# Fitting a nanobody to nitrogen regulatory protein P-II

A hydrophobic patch bordered by charges poses a chemical problem: a binder must cover the nonpolar surface without stranding charged groups away from water. On nitrogen regulatory protein P-II from *Sebaldella*, the site combines helical leucine, isoleucine and tyrosine side chains with neighboring acids and bases. The binder is a 125-residue nanobody. All structures and outcomes here are computed, and none comes from an assay.

Target: MKEVKILFASYLLDTVVSEIKESGVERYLILSKITGQWRKDLKHFDNHVWPGTDSMLLLIVEDEQAQEIVDVVRKIKDDLSDRIALAVIVTPIDAVVF

Starting nanobody: QVQLVESGGGLVQTGGSLRLSCAASGRYLSAYVMGWFRQAPGKEREFVSSIRWGDGSTFYANSVKGRFTISRDNAKNTVYLQMNSLKAEDTAVYYCAADLAEGHLELIPELPLYWGQGTQVTVSS

Folding the sequences together gives this model.
């Protein structure tokens, strides 16, 4: 099994969640109102200088579904822009209990 | 690949009301800020109002605050501009526009990726 973290600008929440659900993902957690810097010209600090926030989806999925999610994230970037605040991280899970 | 089609323009008397519609089609509409710009003859295109699809946040130019209301209907993929208490200086071609919602609510004319064809609003005495 894999842990999948999808990090993205909060305005993308509906886009990301809709695409993940279409891939058959049923278990996910949302971390909201994250602040930080993606790069020098892309920052979200929820203020009038750098407005906006980031969000993260936390997923626990099988290996094959993790690859499908990576492909979904790539498609979103291809359809919108490679420069948007959107990333995916996949890590193996040694143990998990539900 | 967003397409935008405005409607609802026309002739209205000073103090009257008009509602503009912008029908949007394309993928990932929820990733966009939708906005209205206007251009009077001989003037530069100016920002009027915007709405972020994803969370419904809105912004208004000072010249229209309290008179204009932007809204959305997600089921119809349509953005509306309700214009009340219209003045002669509101006469212009109104353009719907879309940009990626990178935290921008106040748009400038150089930012939008997509534009509609425009709809004429004429306010007469």

Numbering is sequential along each chain, with no antibody scheme applied. In the nanobody's CDR1 loop, Arg27 forms salt bridges with target Glu19 and Asp79, though it sits near positive Lys75. Binder Tyr28 lies against target Thr15, Glu19, Ile76, Asp79 and Leu80, while CDR3 reaches target Tyr11 and Leu80. Each step mutates the best design so far, called the parent sequence.

## Step 1

Mutating tyrosine 28 to lysine, glycine 54 to serine and glutamate 102 to arginine is predicted to be severely damaging. No reliable complex emerges. Lysine puts a charge where the ring covered target Ile76 and Leu80, and arginine replaces a hydrogen-bond partner of target Tyr11. Either could be responsible.

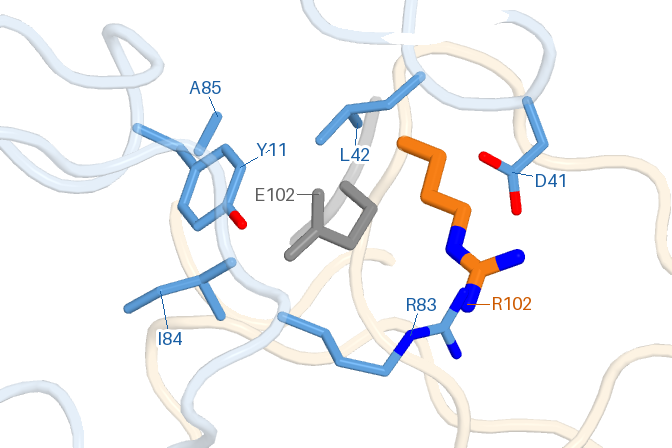
Glutamate 102 to arginine near target Tyr11, Leu42 and Arg83, with the old side chain gray, the new one orange and target residues blue. Each close-up shows one of several predicted models, with close polar atoms joined by dashes; the text counts only contacts that most of the models share.

## Step 2

Changing leucine 100 to valine, in CDR3, is predicted to impair binding. The leucine rests on target Leu80, and valine is one carbon shorter. It may not reach as well in this setting, although its placement is uncertain.

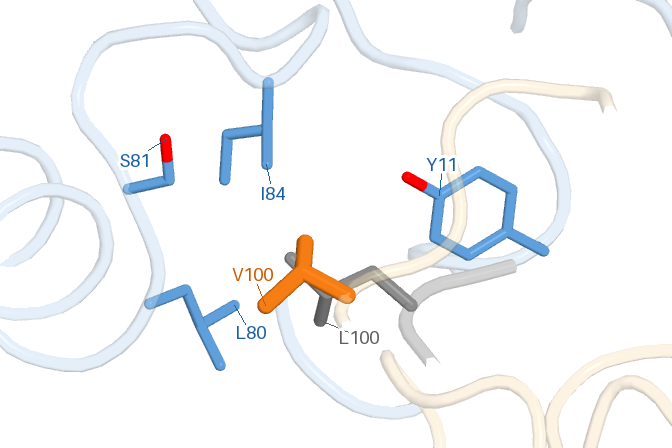
Leucine 100 to valine beside target Leu80, Ser81 and Ile84.

## Step 3

With arginine 27 to serine, tyrosine 28 to proline and serine 30 to histidine, predicted binding is sharply reduced. The model cannot dock this variant convincingly. It alters three CDR1 contacts at once: the salt bridges, the broad aromatic packing and Ser30's hydrogen bond to target Thr15.

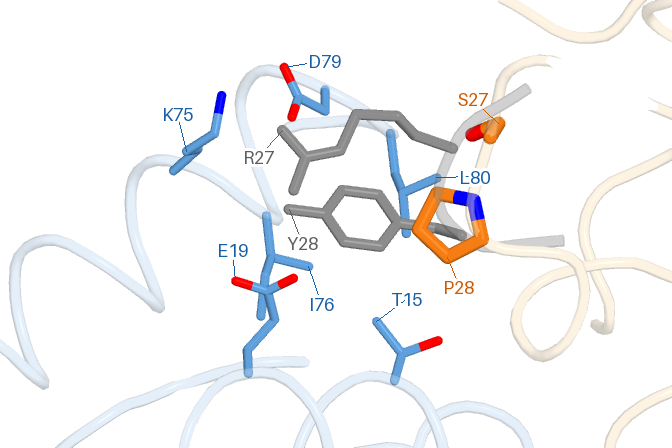
Tyrosine 28 to proline and arginine 27 to serine, overlaid on the parent's pose near target Glu19, Asp79 and Leu80.

## Step 4

Combining arginine 27 to proline, tyrosine 28 to phenylalanine and leucine 100 to proline is predicted to be damaging, and the binding geometry becomes unclear. Phenylalanine keeps the ring, but proline cannot pair with target Glu19 or Asp79, and two prolines could distort the loops.

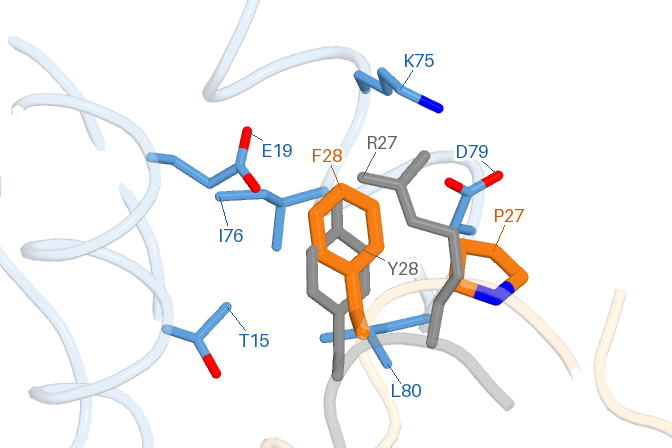
Tyrosine 28 to phenylalanine and arginine 27 to proline near target Glu19, Ile76 and Asp79.

## Step 5

Together, tyrosine 28 to leucine, glycine 54 to serine and leucine 100 to valine are predicted to improve binding. Leu28 touches the same target residues as the tyrosine, so that patch does not require a ring. Ser54, in CDR2, grazes target Tyr11, and Val100 shifts from target Leu80 to Ile84.

Valine alone was unfavorable in step 2, so its effect may depend on its companions, or they may outweigh its cost. All three mutations enter the parent sequence.

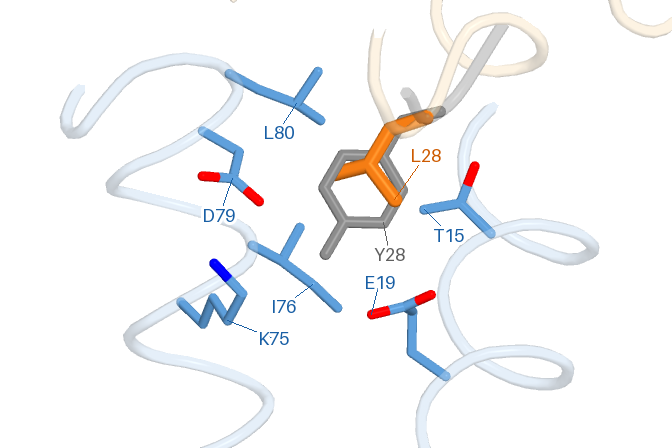
Tyrosine 28 to leucine among target Thr15, Glu19, Ile76, Asp79 and Leu80.

## Step 6

On its own, leucine 28 to asparagine is predicted to be highly damaging. No dependable pose remains. The two side chains are similar in size, which points to polarity: an amide would give up water and gain little against target Ile76 and Leu80.

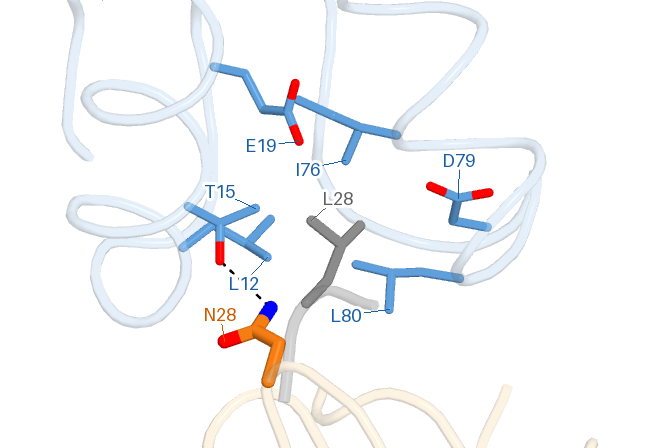
Leucine 28 to asparagine near target Thr15, Ile76 and Leu80.

## Step 7

Predicted binding is greatly reduced by serine 30 to tyrosine with tyrosine 32 to lysine. The variant has no clear placement. A large ring may not fit where serine bonds to target Thr15, and lysine is a poor substitute for a ring resting on target Leu80.

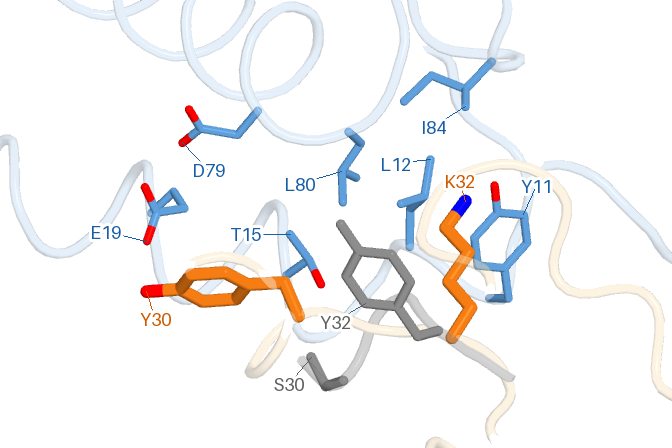
Serine 30 to tyrosine and tyrosine 32 to lysine, overlaid on the parent's pose near target Thr15 and Leu80.

## Step 8

Serine 30 to arginine plus alanine 31 to serine is predicted to impair binding severely, leaving the complex ill-defined. Arginine may crowd target Thr15, while the new serine brings a hydroxyl to a nonpolar contact with target Leu80.

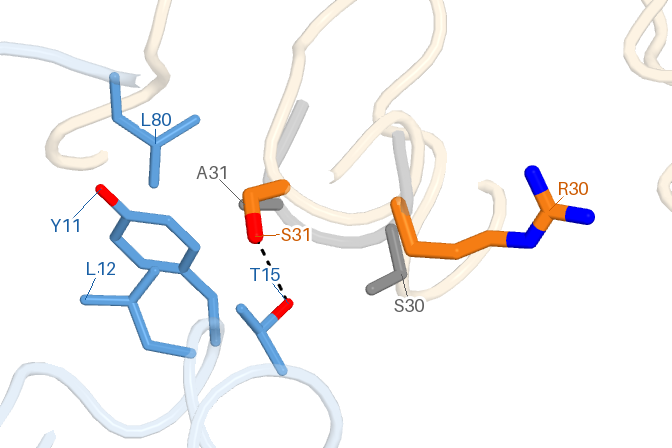
Alanine 31 to serine and serine 30 to arginine near target Tyr11, Thr15 and Leu80.

## Step 9

The pair serine 30 to leucine and tyrosine 32 to isoleucine is predicted to be very damaging. No trustworthy pose results, so hydrophobic side chains alone seem insufficient. Leucine cannot hydrogen-bond to target Thr15, and isoleucine offers target Leu80 a different shape.

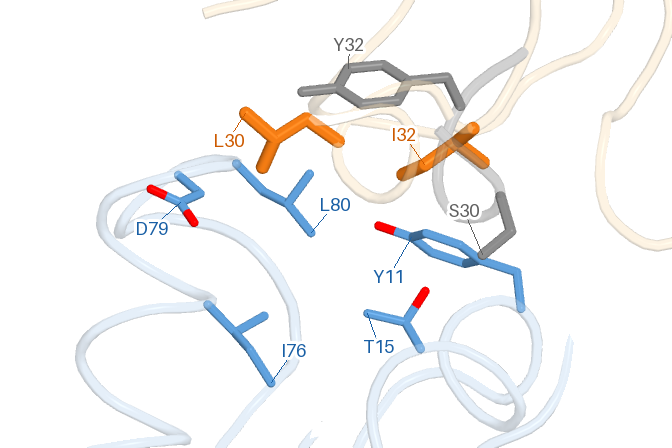
Serine 30 to leucine and tyrosine 32 to isoleucine, overlaid on the parent's pose near target Thr15 and Leu80.

## Step 10

Mutating valine 33 to isoleucine and isoleucine 108 to arginine is predicted to be advantageous. Neither position, in CDR1 and CDR3 respectively, touches the target consistently before or after. Binder Val100 gains contact with target Ser81, which may reflect loop repositioning, but the contacts do not really explain the result. Both mutations are carried forward.

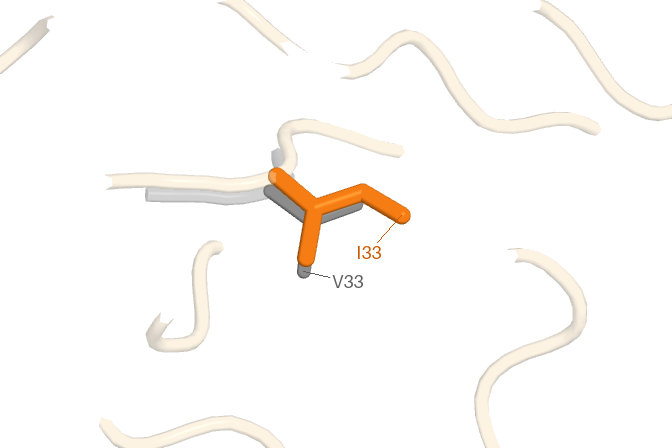
Valine 33 to isoleucine, with no target residue close enough to draw.

## Step 11

After aspartate 99 to arginine and glutamate 102 to aspartate, predicted binding is reduced. In the parent sequence, Asp99 forms a salt bridge with target Arg83, and Glu102 hydrogen-bonds to target Tyr11 and His44 while lying against Leu42. Arg99 finds no steady partner, and the shorter Asp102 only brushes Tyr11.

Binder Val100 also loses target Ser81 and Ile84. New contacts, from binder Leu28 to target Asp79 and from the binder's Ala101 backbone to Tyr11, apparently fail to compensate.

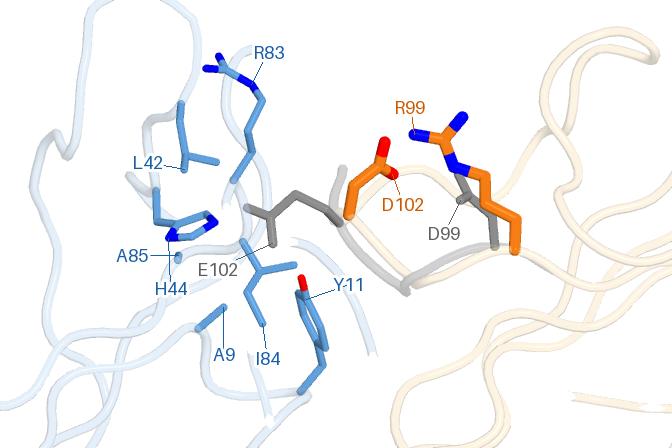
Glutamate 102 to aspartate and aspartate 99 to arginine near target Tyr11, His44 and Arg83.

## Step 12

Leucine 28 to asparagine with glutamate 102 to arginine is predicted to impair binding greatly. No credible pose is found. Arginine could disrupt the hydrogen bonds to target Tyr11 and His44, but Asn28 was very costly alone, so little can be concluded about position 102.

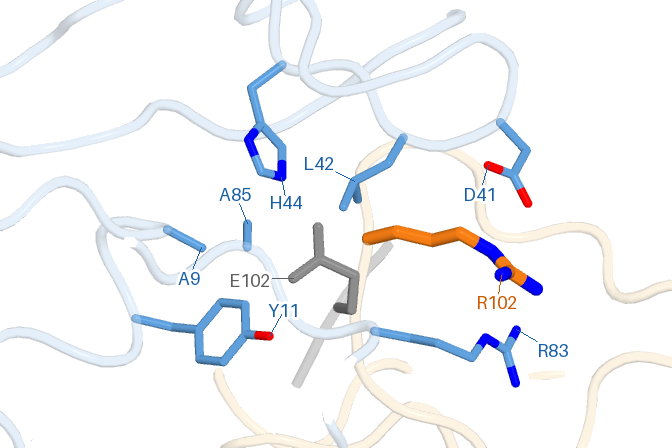
Glutamate 102 to arginine near target Tyr11, Leu42 and His44.

## Step 13

Changing valine 100 to arginine and alanine 101 to leucine is predicted to be strongly damaging. The pose is unresolved. Val100 nestles against target Leu80, Ser81 and Ile84, and Ala101 against target Tyr11. Larger residues may overfill these spaces, and target Arg83 could repel the added charge.

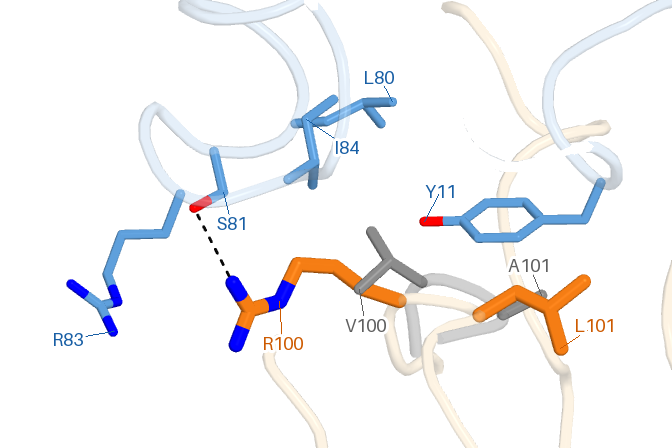
Valine 100 to arginine and alanine 101 to leucine near target Tyr11, Leu80, Arg83 and Ile84.

## Step 14

Predicted binding is heavily reduced by serine 54 to arginine alone. Serine's light touch on target Tyr11 hardly explains this, and the variant yields no reliable structure to inspect. Perhaps the position has room only for small residues such as glycine and serine.

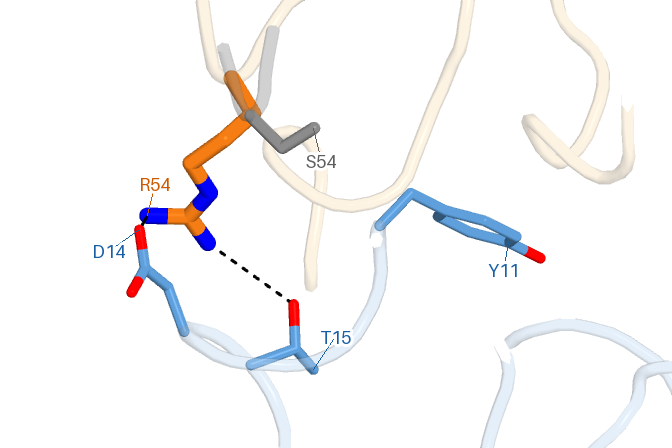
Serine 54 to arginine near target Tyr11, Asp14 and Thr15.

## Step 15

Arginine 27 to proline with leucine 28 to proline is predicted to be severely damaging, with no settled docking. The charge that pairs with target Glu19 and Asp79 is gone, and consecutive prolines probably reshape the backbone over target Ile76 and Leu80.

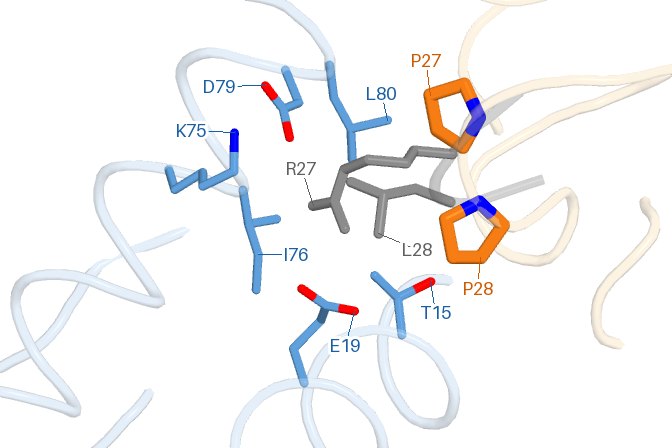
Leucine 28 and arginine 27, each to proline, overlaid on the parent's pose near target Glu19, Ile76 and Asp79.

## Step 16

The combination of leucine 28 to phenylalanine, tyrosine 32 to glutamate and serine 54 to alanine is predicted to impair binding drastically. The complex is again uncertain. Position 28 has held a ring before and alanine is small, so the acid facing target Leu80 is a plausible, unproven cause.

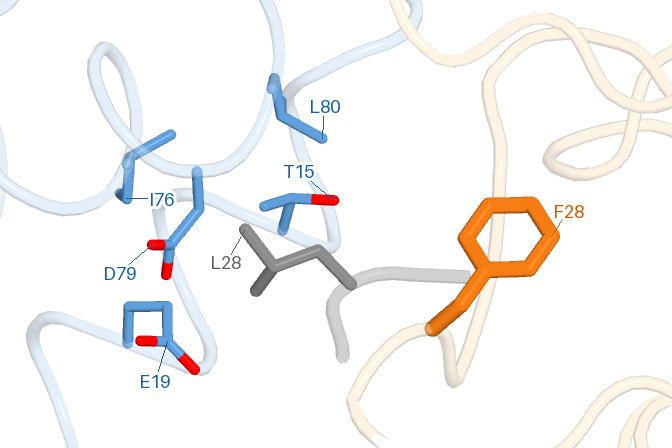
Leucine 28 to phenylalanine, overlaid on the parent's pose near target Thr15, Ile76 and Leu80.

## Step 17

With serine 30 to aspartate and aspartate 99 to glycine, predicted binding is steeply reduced. No firm pose survives. Glycine cannot form the salt bridge to target Arg83, and Asp30 would bring negative charge near target Asp14.

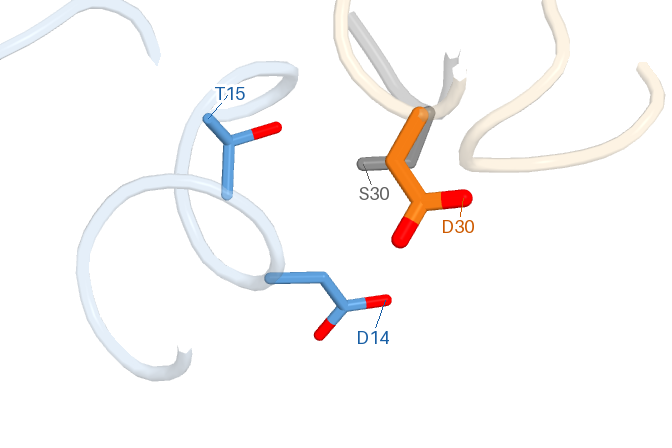
Serine 30 to aspartate beside target Asp14 and Thr15.

## Step 18

The single mutation leucine 28 to methionine is predicted to improve binding. Methionine keeps target Thr15, Ile76 and Leu80 and trades Glu19 for Asp79. Its flexible, unbranched, nonpolar chain may follow the helical surface more closely, even though binder Glu102 loses its hydrogen bond to target Tyr11. Met28 joins the parent sequence.

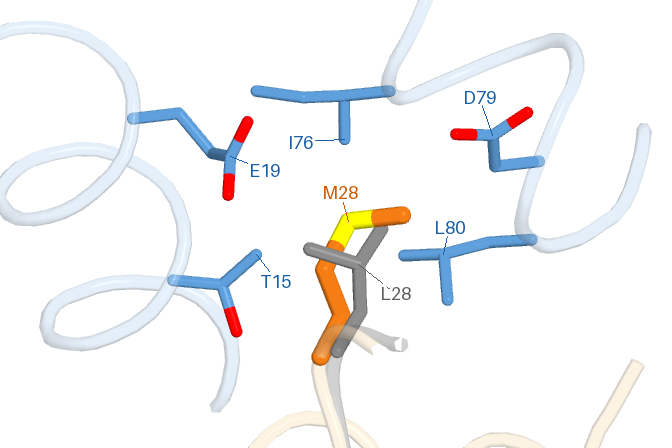
Leucine 28 to methionine among target Thr15, Ile76, Asp79 and Leu80.

## Step 19

Mutating serine 30 to threonine, alanine 31 to serine and tyrosine 32 to glutamate is predicted to be highly damaging. The model offers no convincing placement. Threonine retains a hydroxyl for target Thr15, but the other two mutations make the surface facing target Leu80 more polar, which may be the greater cost.

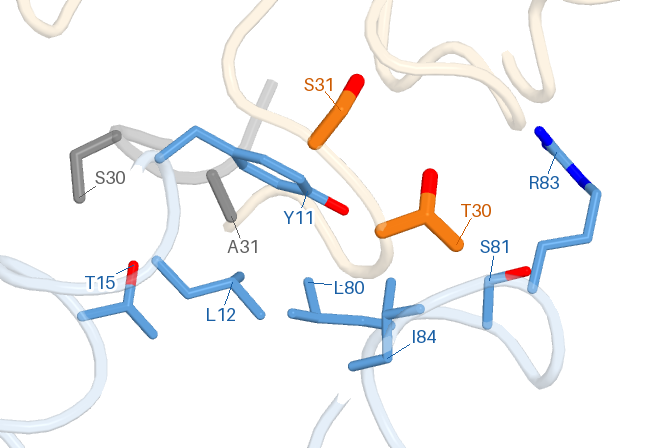
Serine 30 to threonine and alanine 31 to serine, overlaid on the parent's pose near target Tyr11, Thr15 and Leu80.

## The resulting design

The best design comes from step 18 and differs from the start at Met28, Ile33, Ser54, Val100 and Arg108. Its predicted binding is greatly improved, and its interface is modelled with confidence.

Final nanobody: QVQLVESGGGLVQTGGSLRLSCAASGRMLSAYIMGWFRQAPGKEREFVSSIRWSDGSTFYANSVKGRFTISRDNAKNTVYLQMNSLKAEDTAVYYCAADVAEGHLELRPELPLYWGQGTQVTVSS

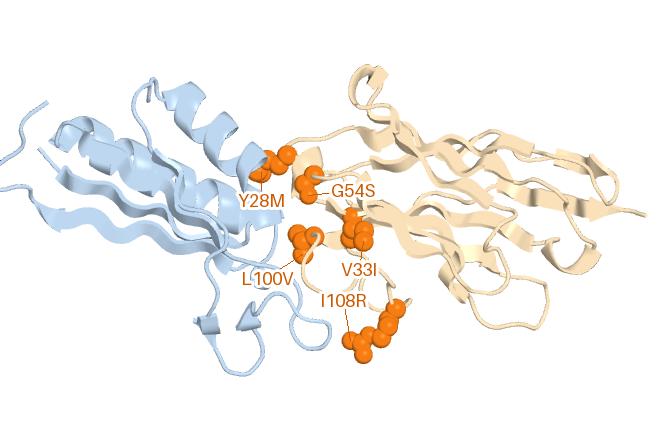
The final complex, with the target pale blue, the binder pale orange and side chains that differ from the start as orange spheres.

## What this target wants

The predictions favor a largely nonpolar cover over target Leu80 and its neighbors, supplied by binder Met28, Ala31, Tyr32 and Val100. Position 28 has the clearest evidence: methionine outperforms leucine, and polar asparagine fares far worse. Near target Tyr11, the predictions favor small residues, Ser54 and Ala101.

Around this core, the favored design pairs binder Arg27 with target Glu19, Ser30 with Thr15, Asp99 with Arg83 and Glu102 with His44. These binder positions were changed only in combinations, so their individual importance is inferred.

The predictions argue against polar or charged groups facing target Leu80, arginine at binder position 54, prolines in the contact loops and removal of the paired charges. They also favor judging mutations in context, since Val100 is unfavorable alone yet belongs to the best design.